# Shaping a nanobody against a YlxQ family protein

The target is a YlxQ family RNA-binding protein from Bacillales, or possibly one domain of it. Its binding site spans helices and loops, mixing hydrophobic side chains with charged ones.

Target sequence: MKVGREKWISLLGLAARARELVSGEELVINDIRRKNVYLVLISADASAATAKKIQDKCQHYDIPYKVGADRFVLGSAIGKAERVVIGVKSKGFAGKISDLMDQ

Starting nanobody: QVQLQESGGGLVQPGGSLRLSCAASGSILDDDIAGWYRQAPGKQREPVAISFSEDDTKYAEPVKGRFTISRDNAQNKVYLQMNSLKPEDTAVYYCWLYSIPRNRDSWGQGTQVTVSS

The predicted pose of the binder on its target:
Amino acid sequence: MKVGREKWISLLGLAARARELVSGEELVINDIRRKNVYLVLISADASAATAKKIQDKCQHYDIPYKVGADRFVLGSAIGKAERVVIGVKSKGFAGKISDLMDQ
Amino acid sequence: QVQLQESGGGLVQPGGSLRLSCAASGSILDDDIAGWYRQAPGKQREPVAISFSEDDTKYAEPVKGRFTISRDNAQNKVYLQMNSLKPEDTAVYYCWLYSIPRNRDSWGQGTQVTVSS
Repeated sequence: MKVGREKWISLLGLAARARELVSGEELVINDIRRKNVYLVLISADASAATAKKIQDKCQHYDIPYKVGADRFVLGSAIGKAERVVIGVKSKGFAGKISDLMDQ
Repeated sequence: QVQLQESGGGLVQPGGSLRLSCAASGSILDDDIAGWYRQAPGKQREPVAISFSEDDTKYAEPVKGRFTISRDNAQNKVYLQMNSLKPEDTAVYYCWLYSIPRNRDSWGQGTQVTVSS
């Protein structure tokens, strides 16, 4: 059994410290519209309505998204109590996070 | 596990240049992320330059066009070329490395850069 934190969650925390994230539904949607994000993360426990809203925006603006963890794991990784939606503003971080999630 | 040691800091006049070096005690892999952060007195440590690979870099806005990060994975070194230095660049500069296989980062001890007449 694996012990420890998922590598992509750790890398998300590094991206937060590098100031390369935006979080929260409204702020992430604004950055999707501006094509200012390269990957959107949605917590697995997001409501169906929220998940569909974010996924539709990502699809419309050709921004990849991935679903993973829960809101408390995502929030804790980036220094918040909870977060349902996170946008990654850096191609470099987005690529490495996406690759780790696909493993 | 990997130890980082910075060098090349010092006192320089405005408009001058410095080249910081960071020696790693272990291998820097192509997928490793390397960077430089800085901390001015009374401020939080902030990112300056990040290298995602030898060809994929990103810079903080205040240093774009003036600073260049580079890495020599074969020699386990990371560099920061700082040109057109300004007094607001005065800070302790920290080398940073994130090892994806080890899922952990490492920080250097820091090197002081002071830009003053």

Residues are numbered sequentially along each chain, not by an antibody scheme. Every structure and outcome here is computed, and none is confirmed by experiment. Each mutant is built from the current lead, the best design so far, and compared with it.

## Mutant 1

Say we engineer p.Phe52Leu and p.Lys58Trp into the binder's CDR2: is the prediction a gain, a loss or no real change? A loss.

Phe52 lies against target Gly92, Phe93 and Lys96, with a backbone hydrogen bond to Lys96; the smaller leucine reaches only Phe93. Trp58 touches target Ala18 and hydrogen-bonds to Glu20, but gives up lysine's salt bridge there. Either change could be responsible.

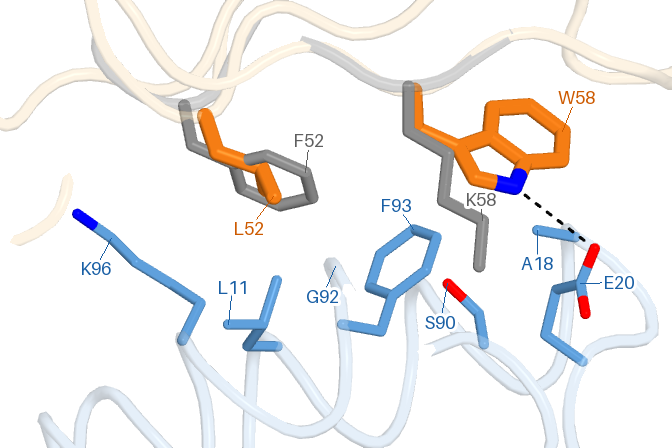
Mutations p.Phe52Leu and p.Lys58Trp near target Glu20, Phe93 and Lys96, with the old binder laid onto the new pose (old side chains gray, new orange, target blue). These views use one predicted model apiece and draw its polar contacts as dashes; the text goes by what most predictions agree on, which may be fewer bonds.

## Mutant 2

Is p.Ile33Thr a predicted improvement over the current lead? No, it is a large step backward.

In CDR1, Ile33 rests against target Phe93 and Lys96. With threonine, no reliable complex emerges, suggesting that a smaller, polar side chain covers this hydrophobic patch poorly.

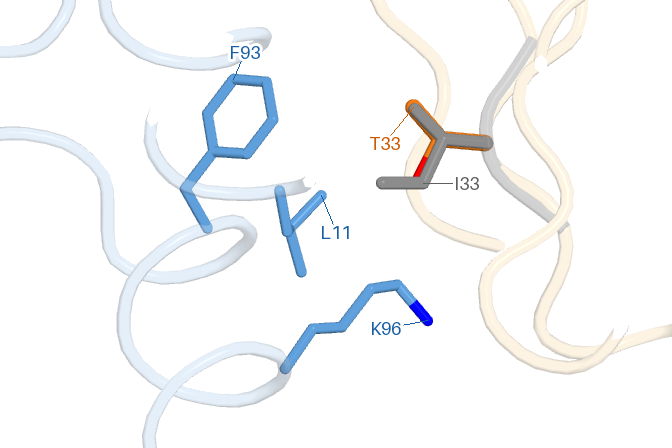
Mutation p.Ile33Thr, laid onto the earlier pose, near target Leu11, Phe93 and Lys96.

## Mutant 3

Is the binder improved by p.Asp31Arg with p.Asn103Trp? It appears not; predicted binding worsens sharply.

Asp31 in CDR1 forms a salt bridge with target Lys96, while Asn103 in CDR3 touches target Lys7 and hydrogen-bonds to Ser10. The mutant has no dependable pose. Arginine may repel Lys96, and tryptophan may crowd a small polar site.

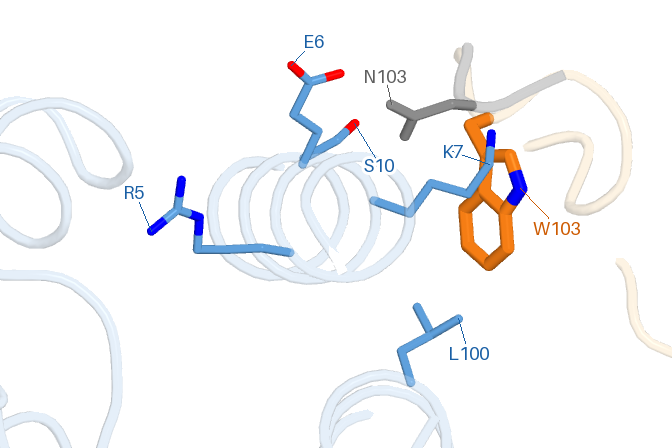
Mutation p.Asn103Trp near target Lys7 and Ser10.

## Mutant 4

Does combining p.Tyr98Gln and p.Asn103Gln enhance predicted affinity? No, it is greatly diminished.

The ring of Tyr98 in CDR3 covers target Leu11 and Leu14, a job that suits polar glutamine poorly. Lengthening Asn103 could also disturb its bond to target Ser10. The binder's placement becomes too uncertain to tell.

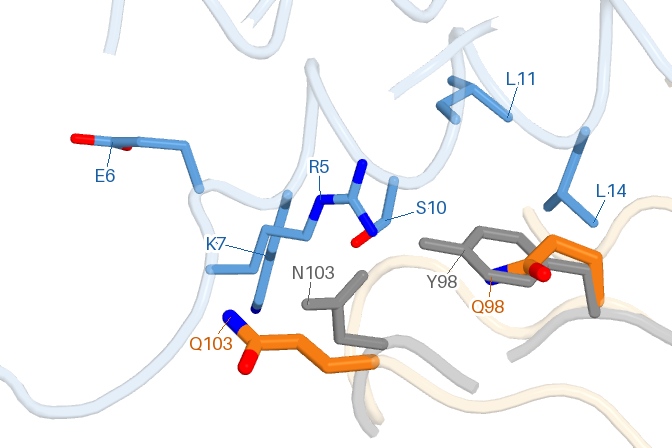
Mutations p.Tyr98Gln and p.Asn103Gln, laid onto the earlier pose, near target Ser10, Leu11 and Leu14.

## Mutant 5

Should p.Asp31Tyr with p.Phe52Trp improve, impair or maintain binding? The prediction is that they impair it.

Tyr31 makes no lasting contact, forfeiting the salt bridge and backbone hydrogen bond to target Lys96. Trp52 extends to target Leu11 but loses its own backbone bond to Lys96. Binder Ile50 also leaves target Phe93, so the larger ring may be displacing its neighbors.

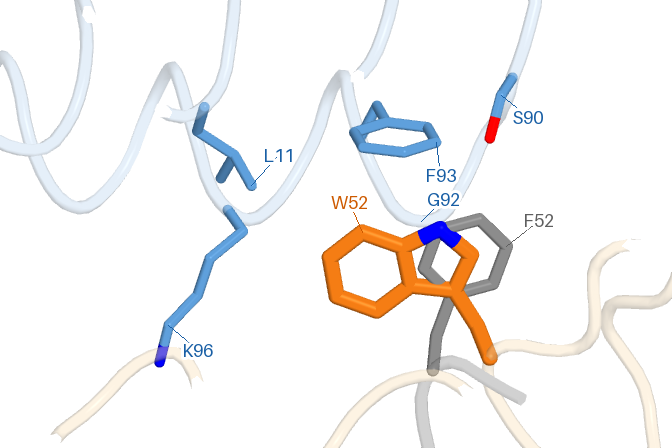
Mutation p.Phe52Trp near target Leu11, Gly92, Phe93 and Lys96.

## Mutant 6

Say we introduce p.Ile33Leu: what happens to predicted binding? There is no real change.

Leucine keeps the contact with target Phe93 but drops the one with Lys96. Since threonine fares so much worse, hydrophobic bulk seems to matter more here than exact branching.

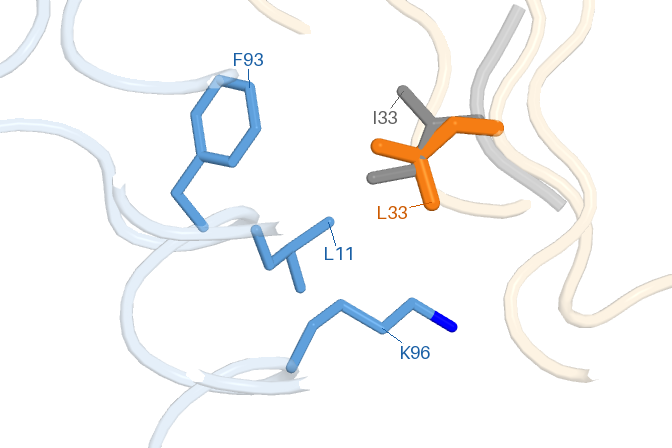
Mutation p.Ile33Leu near target Leu11, Phe93 and Lys96.

## Mutant 7

Is the mutant carrying p.Ile50Thr and p.Asp105Glu an improvement? Yes, a large predicted improvement, and it becomes the current lead.

Asp105 in CDR3 only grazes target Leu14 and Arg17. Glutamate, one carbon longer, forms a salt bridge with Arg17, which binder Trp107 now also touches. In CDR2, Thr50 loses isoleucine's contact with target Phe93, while binder Ile33 gains target Leu11. The salt bridge is a plausible cause, though neither mutation is tested alone.

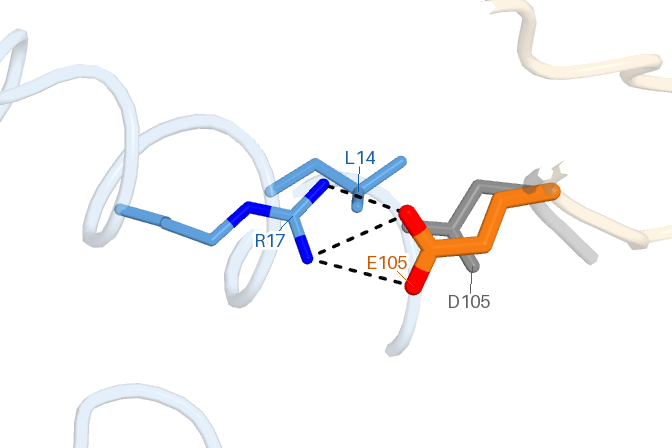
Mutation p.Asp105Glu near target Leu14 and Arg17.

## Mutant 8

Is the binder improved by p.Tyr98Phe? It appears so in the prediction, and the mutation joins the current lead.

Without the hydroxyl, the ring still covers target Leu11 and Leu14 and also meets Ser10. A wholly nonpolar ring probably suits these leucines better. The gain comes even though binder Pro101 loses a backbone hydrogen bond to target Lys7.

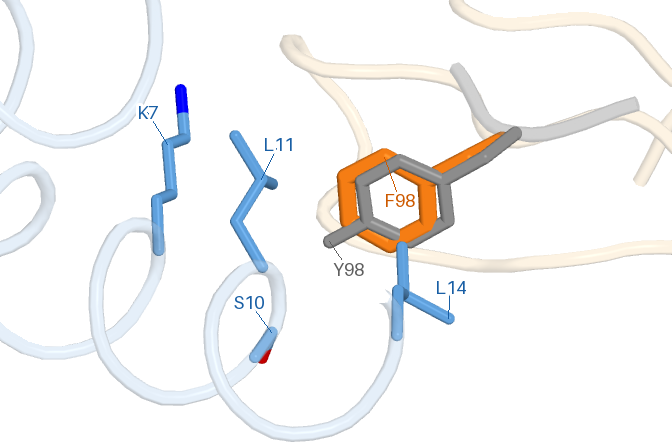
Mutation p.Tyr98Phe near target Ser10, Leu11 and Leu14.

## Mutant 9

Do p.Asn103Asp and p.Glu105Leu together enhance predicted affinity? No, it falls steeply.

Asp103 preserves the contacts with target Lys7 and Ser10. Leu105 settles against target Leu14 but cannot form the salt bridge to Arg17, and binder Trp107 leaves that arginine too. Losing the charge pair is the likeliest explanation, although the new charge at 103 may contribute.

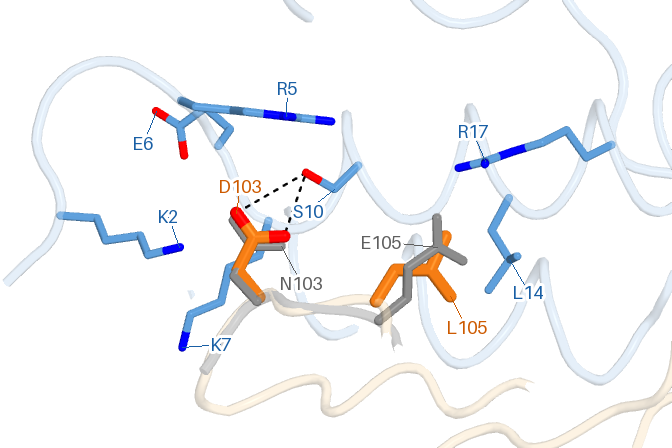
Mutations p.Asn103Asp and p.Glu105Leu near target Lys7, Ser10, Leu14 and Arg17.

## Mutant 10

Would p.Asn103Ala improve, impair or maintain predicted binding? It likely impairs it.

Alanine still touches target Lys7 but has no polar side chain to bond with Ser10. Backbone hydrogen bonds also rearrange elsewhere. As a lone mutation, this supports a role for asparagine's amide.

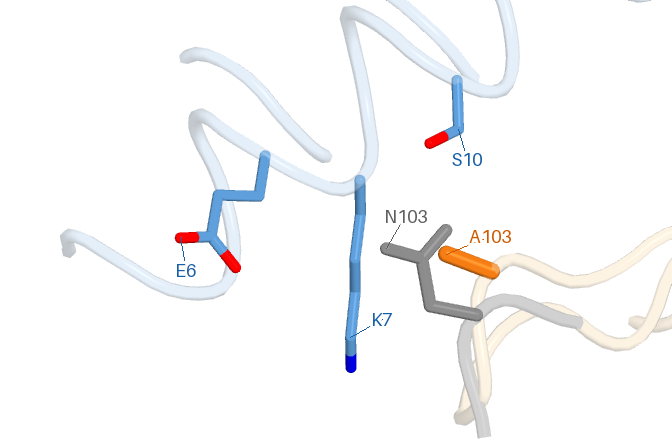
Mutation p.Asn103Ala near target Glu6, Lys7 and Ser10.

## Mutant 11

Say we pair p.Pro101Asp with p.Glu105Leu: gain, loss or no real change? A predicted loss.

Position 101 in CDR3 only brushes target Lys7, as either proline or aspartate. Leu105 again trades the salt bridge with target Arg17 for contact with Leu14. Both mutants containing this leucine do worse, strengthening the case for glutamate.

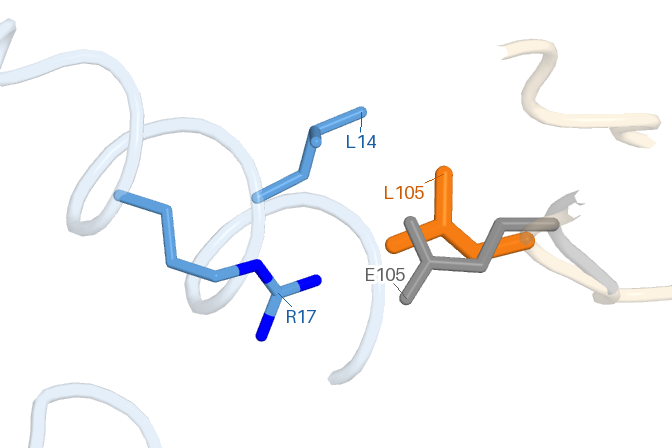
Mutation p.Glu105Leu near target Leu14 and Arg17.

## Mutant 12

Do p.Lys58Asn and p.Trp96Gln improve on the current lead? Yes, they are a predicted improvement, and both are carried forward.

Asn58 replaces the salt bridge to target Glu20 with a hydrogen bond. Gln96 in CDR3 touches target Leu14, as tryptophan does. Elsewhere, binder Arg45 gains a backbone hydrogen bond to target Arg19, and binder Thr50 meets target Phe93 as Ile33 leaves it. These contacts do not clearly explain the gain or assign it to either mutation.

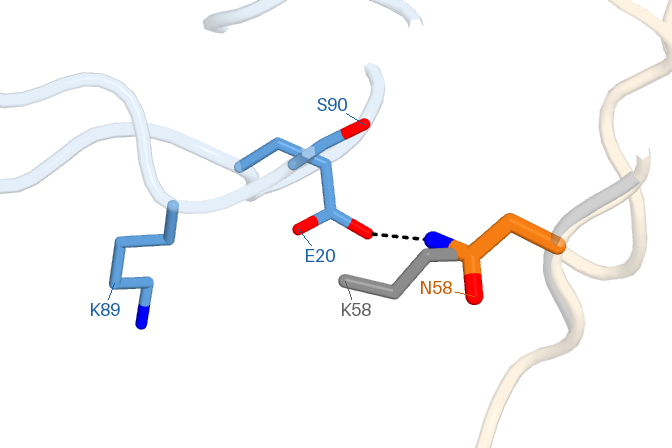
Mutation p.Lys58Asn near target Glu20, Lys89 and Ser90.

## Mutant 13

Is the binder improved by p.Asp31Glu with p.Phe52Asp? It appears not; modelled binding is far weaker.

Glu31 keeps the backbone hydrogen bond to target Lys96 but loses the salt bridge despite its unchanged charge. Asp52 hydrogen-bonds to the backbone of target Phe93, yet no longer packs against Phe93 or Lys96. The new polar bond probably cannot replace that buried surface.

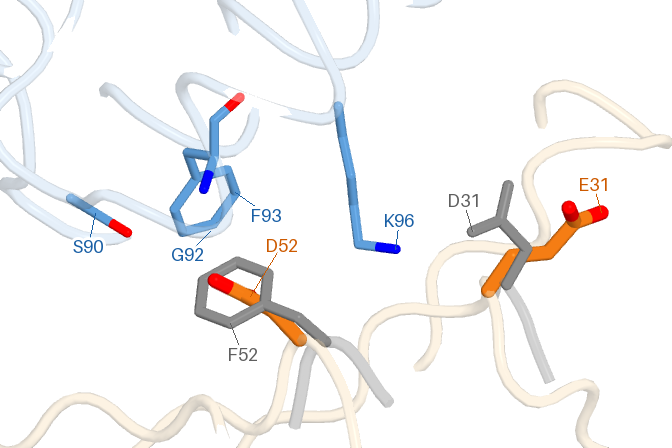
Mutations p.Asp31Glu and p.Phe52Asp near target Gly92, Phe93 and Lys96.

## Mutant 14

Do p.Ile33Tyr and p.Thr50Tyr enhance predicted affinity? No, they diminish it.

Tyr33 keeps target Leu14 but exchanges Leu11 and Lys96 for Phe93. Tyr50 extends beyond Phe93 to target Ala18 and hydrogen-bonds to Glu20 and Ser90. However, binder Asp31 and Phe52 lose their backbone bonds to target Lys96, and Asn58 loses its bond to Glu20. Two large rings may push these neighbors out of place.

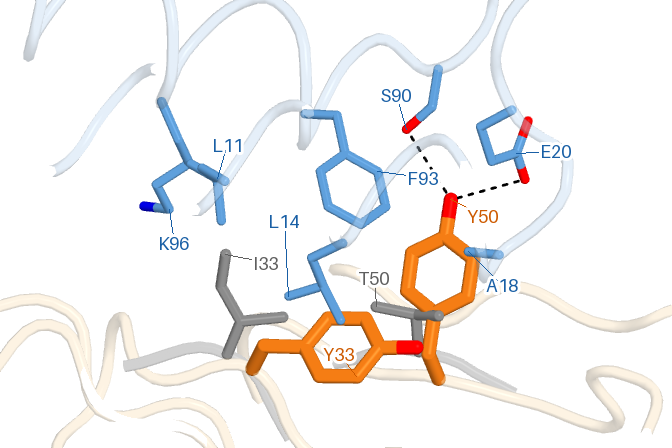
Mutations p.Ile33Tyr and p.Thr50Tyr near target Leu14, Glu20, Ser90, Phe93 and Lys96.

## Mutant 15

Should p.Asn58Arg improve, impair or maintain binding? It is expected to maintain it, so the current lead stays.

Arginine turns the hydrogen bond with target Glu20 into a salt bridge and also touches Ser90. A neutral polar partner apparently serves this glutamate about as well as a charged one.

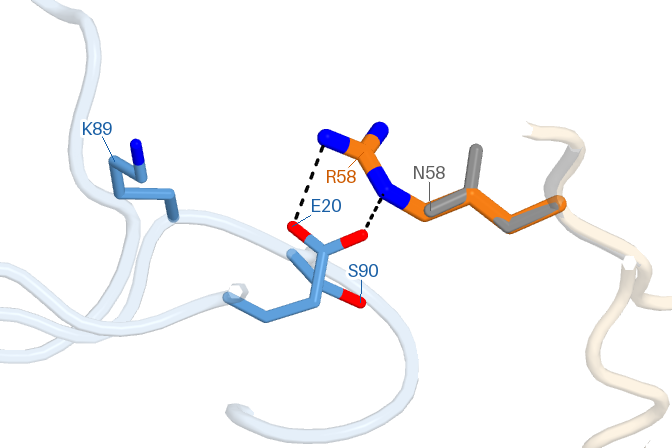
Mutation p.Asn58Arg near target Glu20, Lys89 and Ser90.

## Mutant 16

Say we introduce p.Phe98Ile and p.Arg104Trp: how does predicted binding respond? With a large loss.

Phe98 covers target Ser10, Leu11 and Leu14, whereas Arg104 in CDR3 has no consistent contact. The mutant cannot be placed reliably. Isoleucine may be a poor substitute for the flat ring, or tryptophan may disturb the loop.

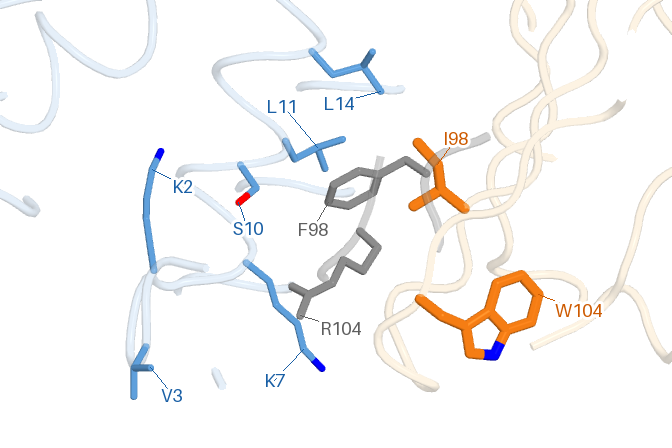
Mutations p.Phe98Ile and p.Arg104Trp near target Lys7, Ser10, Leu11 and Leu14.

## The best design

Mutant 12 is the best overall, with a confidently modelled interface and much better predicted binding than the start. It carries p.Ile50Thr, p.Lys58Asn, p.Trp96Gln, p.Tyr98Phe and p.Asp105Glu.

Final nanobody: QVQLQESGGGLVQPGGSLRLSCAASGSILDDDIAGWYRQAPGKQREPVATSFSEDDTNYAEPVKGRFTISRDNAQNKVYLQMNSLKPEDTAVYYCQLFSIPRNRESWGQGTQVTVSS

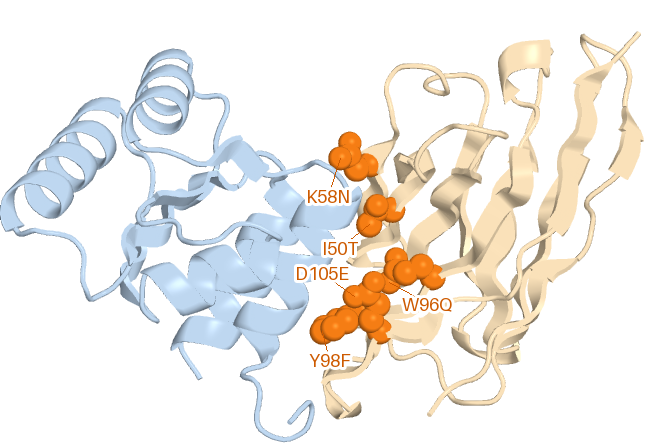
The final complex, with the target pale blue, the binder pale orange and the changed side chains as orange spheres.

## What this target wants from a binder

The predictions favor hydrophobic cover for target Leu11, Leu14 and Phe93. That means phenylalanine at binder position 98, an aliphatic residue such as isoleucine at 33, and probably phenylalanine at 52, whose replacements all appear in double mutants.

Around this core, they favor acidic side chains of the appropriate length: binder Asp31 for target Lys96, and binder Glu105 for target Arg17. Binder Asn103 supplies a hydrogen bond to target Ser10. At binder position 58, asparagine and arginine serve target Glu20 comparably, while 50 and 96 accommodate threonine and glutamine.

The predictions argue against threonine at binder position 33 and alanine at 103. With less certainty, because the mutations come in pairs, they also discourage removing the ring at 52 or 98, breaking the salt bridges from 31 or 105, and installing large rings at both 33 and 50. Extra contacts may not help when they displace established ones.